Changing a minibinder against a DUF1400 domain-containing protein

The target is a DUF1400 domain-containing protein from Cyanophyceae, possibly a single domain of it: MKYSKTLHLSLMLAIAATLTTSLASAQESASSAPGASNSAAALVKNHEKSSQQELDAFFSSEYTYWDAAVLADYWGASLEETKARMGRKLLWGPADVAILEQFLLDARLDAIATADELEFYRDSSYSYDDAVMLAEFWGDASPYDAKLRIESNLIMGNADEIATALQLAQP

The starting binder is a 78-residue miniprotein: MSERRAALLAAGREVLERQRAASGGKSDDPRFERKVALQLMEDLRAGPEPGAPSEYSLEEALEVVREALRRVREEEAA

Predicted structure:
Amino acid sequence: MKYSKTLHLSLMLAIAATLTTSLASAQESASSAPGASNSAAALVKNHEKSSQQELDAFFSSEYTYWDAAVLADYWGASLEETKARMGRKLLWGPADVAILEQFLLDARLDAIATADELEFYRDSSYSYDDAVMLAEFWGDASPYDAKLRIESNLIMGNADEIATALQLAQP
Amino acid sequence: MSERRAALLAAGREVLERQRAASGGKSDDPRFERKVALQLMEDLRAGPEPGAPSEYSLEEALEVVREALRRVREEEAA
Repeated sequence: MKYSKTLHLSLMLAIAATLTTSLASAQESASSAPGASNSAAALVKNHEKSSQQELDAFFSSEYTYWDAAVLADYWGASLEETKARMGRKLLWGPADVAILEQFLLDARLDAIATADELEFYRDSSYSYDDAVMLAEFWGDASPYDAKLRIESNLIMGNADEIATALQLAQP
Repeated sequence: MSERRAALLAAGREVLERQRAASGGKSDDPRFERKVALQLMEDLRAGPEPGAPSEYSLEEALEVVREALRRVREEEAA
């Protein structure tokens, strides 16, 4: 672990040093030293979650709310932590964005495997009446099938296609 | 084995063991090794300067994770 731990510790220590001095009292959160292998990297990752620069990068990107929601489930993290983590990769540059794209691909595959649970449809603002209209518009066999199509589109980053279809489906 | 390779293998083993513990029964997912490799790549990136090119590819991370898994299985069989 020497080589990889040294790389993690040196960079994370530098980032932690610049942020920790300003956040020491707020981060005295005795965040109960979580597992024994809690390296400086894990602690700095938590310190970085509220960085406004990271959130601004996410919100200026082409990644959507639903991309963050899908990744949040995959990483087991909060939506805000996920947006910040995505923004950090954007700020770090193309190599880190490439890693983010691979994570997002895997996260989408995981979410599609359980799409029948309609997790993202239930979290959306799309109503049952919307599903009825979309089922007729898309030619789906039932409003349930339209809900599944909504779910798949939210997972795959195609939320705009749902909004467009709903506008076109209006009488 | 080089010091760089040994460090990668140790890091890969740590991530592998953490992910096996977290996944419960999902370690038989055909994408499990890839998930571990992606997490290893991210852990290793936490050290470099922003904008720096990656020192490791997904292919190298996969090789390391597969080797770590092979060694864990050998130890469990002993």

All structures and outcomes described here come from computer models, and none has been checked by experiment.

1. The P48S variant scores far above the starting design. In a binder loop, P48 rests against target W92, whereas serine only grazes that ring. The pose shifts, and two salt bridges appear elsewhere: binder R31 with target D106, and binder K35 with target D110. Replacing the rigid proline may let the binder settle closer to these acidic residues. This variant becomes the parent.

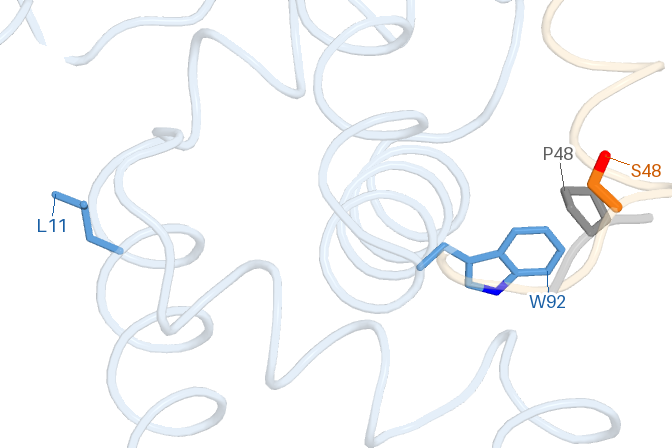
P48S beside target L11 and W92, with the old side chain in gray, the new one in orange and target residues in blue. The close-ups each come from a single predicted structure, whose polar contacts are dashed; the text goes by what most predictions agree on, which may be fewer bonds.

2. With L38V, the design scores far below the parent. L38, on the binder's second helix, lies against target Q102, F103 and D106. Valine keeps F103 but otherwise meets target W75 and R85, and the binder adopts a different pose. The shorter side chain, branched next to the backbone, probably cannot fill the space that leucine occupies.

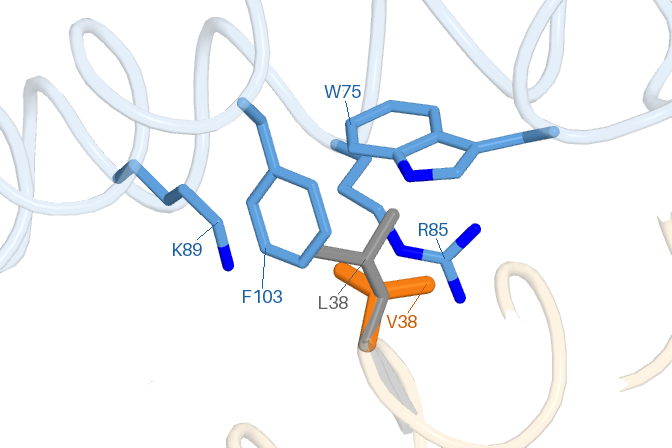
L38V with target W75, R85, K89 and F103.

3. R45K scores below the parent. On the second helix, binder R45 forms a salt bridge with target D96 and leans on I99, and lysine preserves both. Farther away, binder R31 and K35 gain hydrogen bonds to the target backbone but lose their respective salt bridges to D106 and D110. That exchange may account for the drop, so a conservative change needs checking across the whole interface.

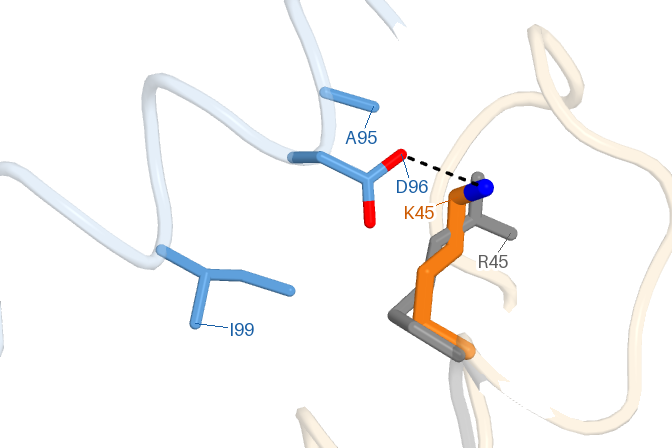
R45K with target A95, D96 and I99.

4. Next comes A46F, which scores below the parent. Binder A46, on the second helix, makes only marginal contact with target W92. Phenylalanine instead meets target L19, and the pose shifts. The ring finds a hydrophobic partner, but accommodating its bulk may compromise the fit elsewhere.

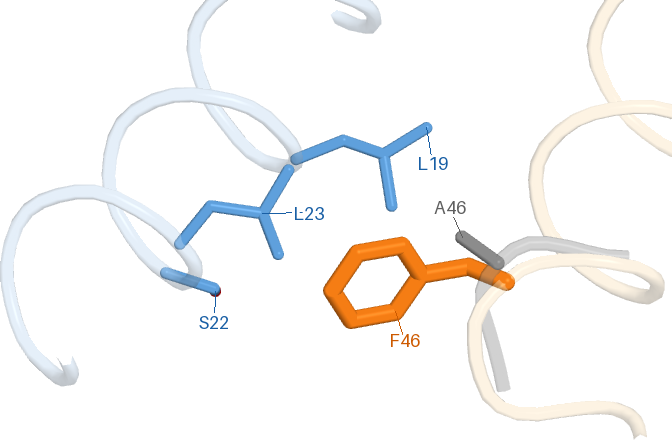
A46F with target L19, S22 and L23.

5. The M41F change scores far below the parent. Both side chains contact target I99 from the binder's second helix. The pose shifts, however, and although binder R34 gains packing against target Q102, binder L38 loses D106 and binder R45 loses I99. A rigid ring seems to displace neighbours that flexible methionine leaves in place.

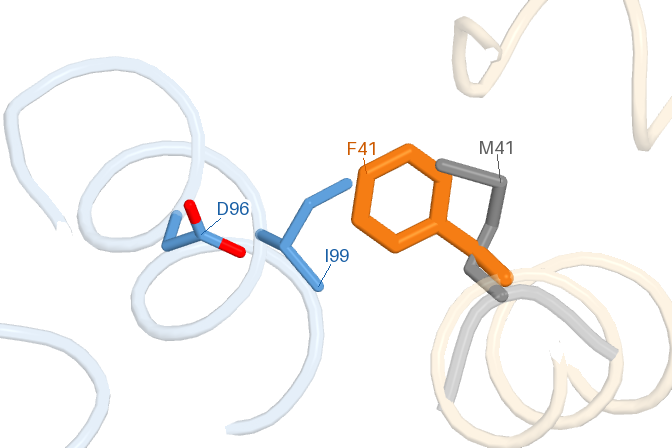
M41F with target D96 and I99.

6. R45M scores above the parent. Methionine gives up the salt bridge to target D96 but still lies along D96 and I99. As the pose shifts, binder Q39 gains a hydrogen bond to target R85, and binder R34 packs against D106. Binder K35 trades its salt bridge with D110 for a hydrogen bond to the backbone of target Y74. Position 45 apparently needs no charge, and a slender nonpolar chain may suit I99 better. The parent now carries R45M/P48S.

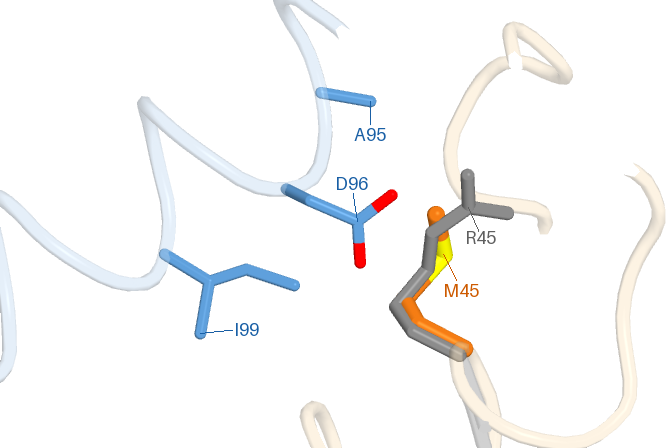
R45M with target A95, D96 and I99.

7. Changing the binder loop with E49A gives a variant that scores far below the parent. E49 has no lasting contact with the target, yet with alanine the model cannot place the binder reliably. No lost contact explains this. The glutamate might influence the loop's shape or the binder's overall charge.

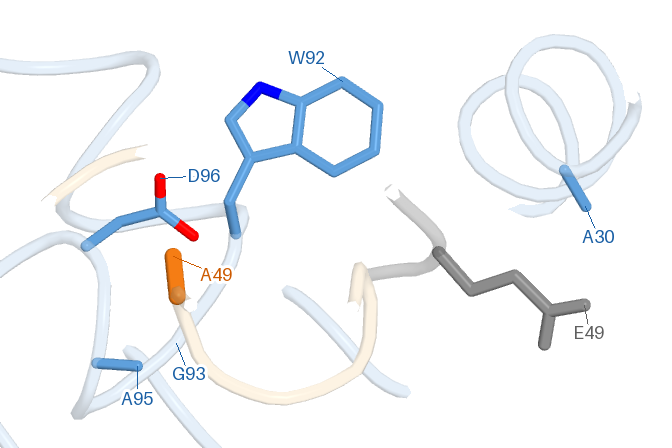
E49A with target A30, W92, G93, A95 and D96.

8. P50L, in the same loop, scores below the parent. Proline only brushes target W92, while leucine packs against both W92 and target K45. The pose shifts, and the backbone hydrogen bond between binder G51 and target W92 disappears. Proline may hold the loop in the shape this bond requires, which could matter more than the added packing.

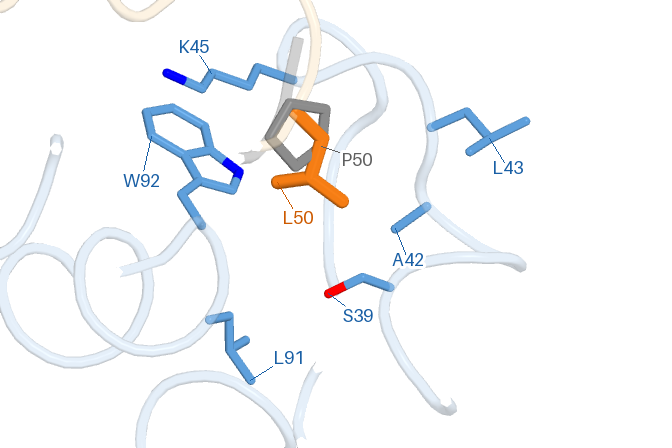
P50L with nearby target residues including K45, L91 and W92.

9. The E49M variant scores far below the parent. Like glutamate, methionine makes no persistent target contact from this loop position, but the binder now docks in a different pose. Restoring a long side chain without its charge is evidently not enough, though the contacts do not show why.

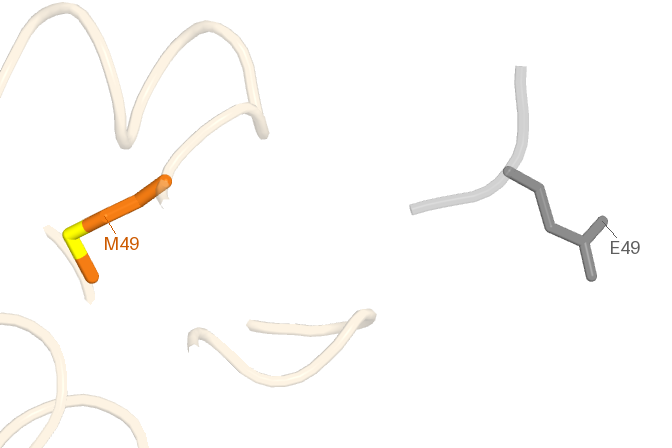
E49M, with no target residue close enough to be drawn.

10. E49L also scores far below the parent, and no dependable pose emerges. Alanine, methionine and leucine differ in size and shape, but all remove the carboxylate. This suggests that the charge or polarity of binder E49 matters indirectly, despite its lack of a stable partner on the target.

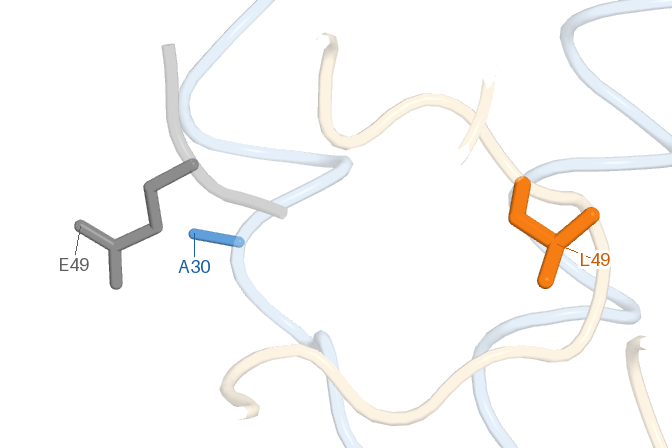
E49L with target A30.

11. With M45V, the design scores far below the parent. Valine on the binder's second helix still contacts target D96 and I99, as methionine does, but in a different pose. Being nonpolar is therefore not sufficient here. Valine is short and less favourable in a helix, so the binder may have to reorient to reach the same partners.

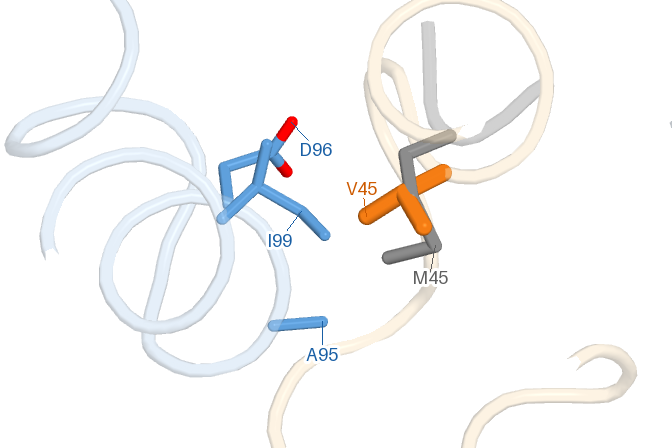
M45V with target A95, D96 and I99.

12. P53S scores about level with the parent. Proline and serine alike only skim target A95 from the binder loop, although the pose shifts. This peripheral position seems to contribute little with either side chain, and the parent keeps its proline.

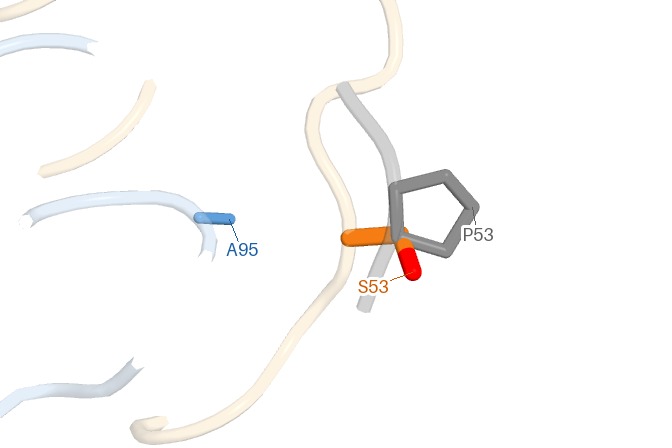
P53S with target A95.

13. The charge reversal R31E scores far below the parent. From the loop before the second helix, binder R31 forms salt bridges with target D106 and D110 and rests on L109. With glutamate, the binder's placement becomes uncertain. The likely cause is that a negative charge facing these aspartates replaces attraction with repulsion.

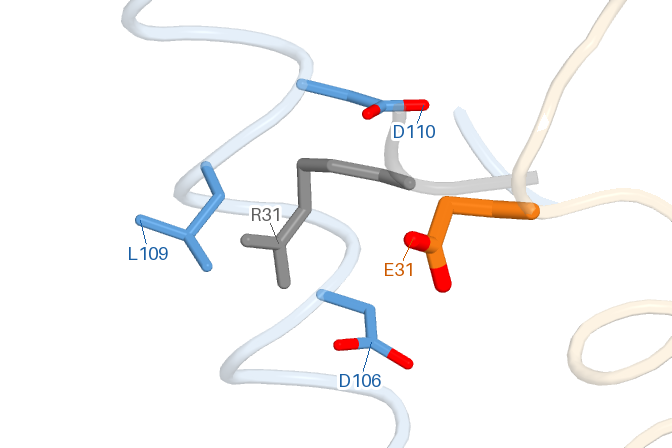
R31E with target D106, L109 and D110.

14. L38I scores far below the parent. Binder L38 sits against target Q102 and F103, whereas the isoleucine variant yields no reliable pose. Isoleucine matches leucine in size but, like valine, branches next to the backbone. Together, the two changes suggest that this site depends on leucine's shape as well as its hydrophobicity.

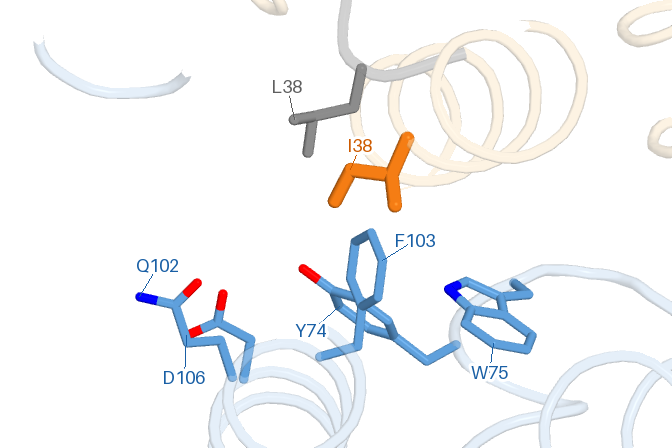
L38I with target Y74, W75, Q102, F103 and D106.

15. For K26R, the variant scores roughly the same as the parent. Neither side chain at this binder loop position holds a contact with the target, though the pose shifts. Swapping one positive residue for another away from the interface has little apparent effect, and the change is not kept.

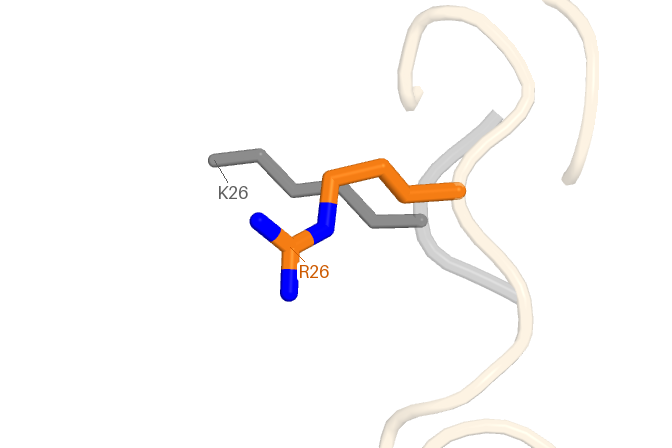
K26R, with no target residue close enough to be drawn.

16. The L62V variant scores above the parent. Position 62 lies on the binder's third helix, and neither residue makes sustained contact with the target. The pose shifts so that binder K35 packs against target D106 and regains its salt bridge with D110. In exchange, K35 loses its hydrogen bond to the backbone of target Y74, and binder R34 loses its packing on D106. The benefit is presumably indirect, perhaps through an adjustment of the binder's helices. L62V joins the parent.

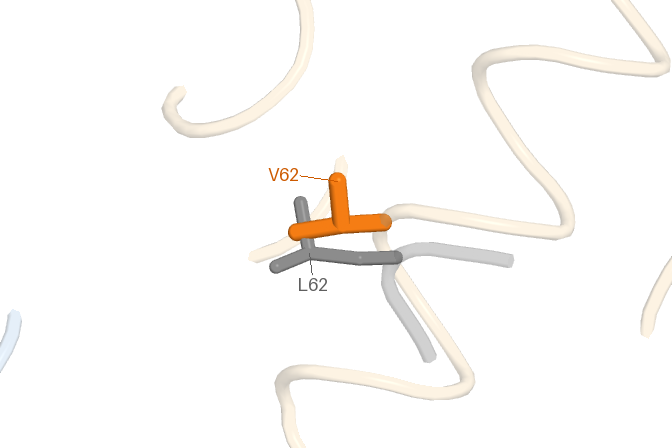
L62V, with no target residue close enough to be drawn.

17. M45Y scores far below the parent. Binder M45 now spans target A95, D96 and I99, while tyrosine keeps only A95 and I99, and the pose shifts. Its broad, rigid ring probably fits this surface poorly. Of the residues tried here, the long, flexible ones fare best, with uncharged methionine ahead of arginine and lysine.

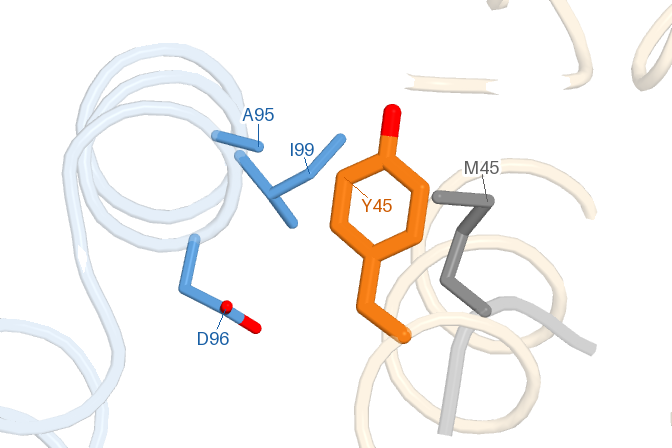
M45Y with target A95, D96 and I99.

The best design overall carries R45M/P48S/L62V. It scores far above the starting design, and its interface is predicted with confidence: MSERRAALLAAGREVLERQRAASGGKSDDPRFERKVALQLMEDLMAGSEPGAPSEYSLEEAVEVVREALRRVREEEAA

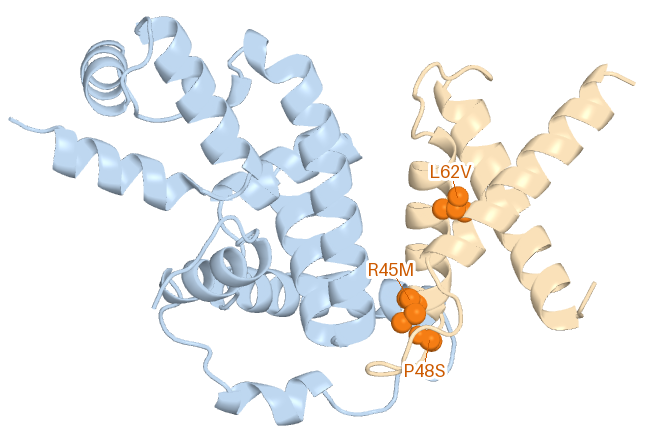
The final complex, with the target in pale blue, the binder in pale orange and the side chains that differ from the start as orange spheres.

For this target, the predictions favor a binder whose second helix lays well-fitted nonpolar side chains along the target's helical surface. Leucine at binder position 38 covers target Q102, F103 and D106. Methionine at 41 meets I99, and methionine at 45 covers A95, D96 and I99. Shape appears to matter throughout this stretch, and the models disfavor valine or isoleucine at 38, phenylalanine at 41, and valine or tyrosine at 45.

Around that patch, the predictions favor complementary charges. Binder R31 pairs with target D106 and D110, and binder K35 with D110, so an acidic residue at 31 is best avoided. Binder E42 pairs with target R85 and K89, while binder R34 and Q39 form hydrogen bonds to target Q102 and R85, respectively. Of these binder positions, only 31 was varied, so the case for the others rests on modelled contacts alone.

Near target W92, the models favor a small alanine at binder position 46, serine at 48 and proline at 50, with the backbone of binder G51 hydrogen-bonded to W92. Larger hydrophobic residues at 46 and 50 find new contacts but score below their parents. Away from direct contact, the predictions favor valine at binder position 62 and keeping glutamate at 49 rather than a nonpolar residue, while the changes tried at 26 and 53 make little difference.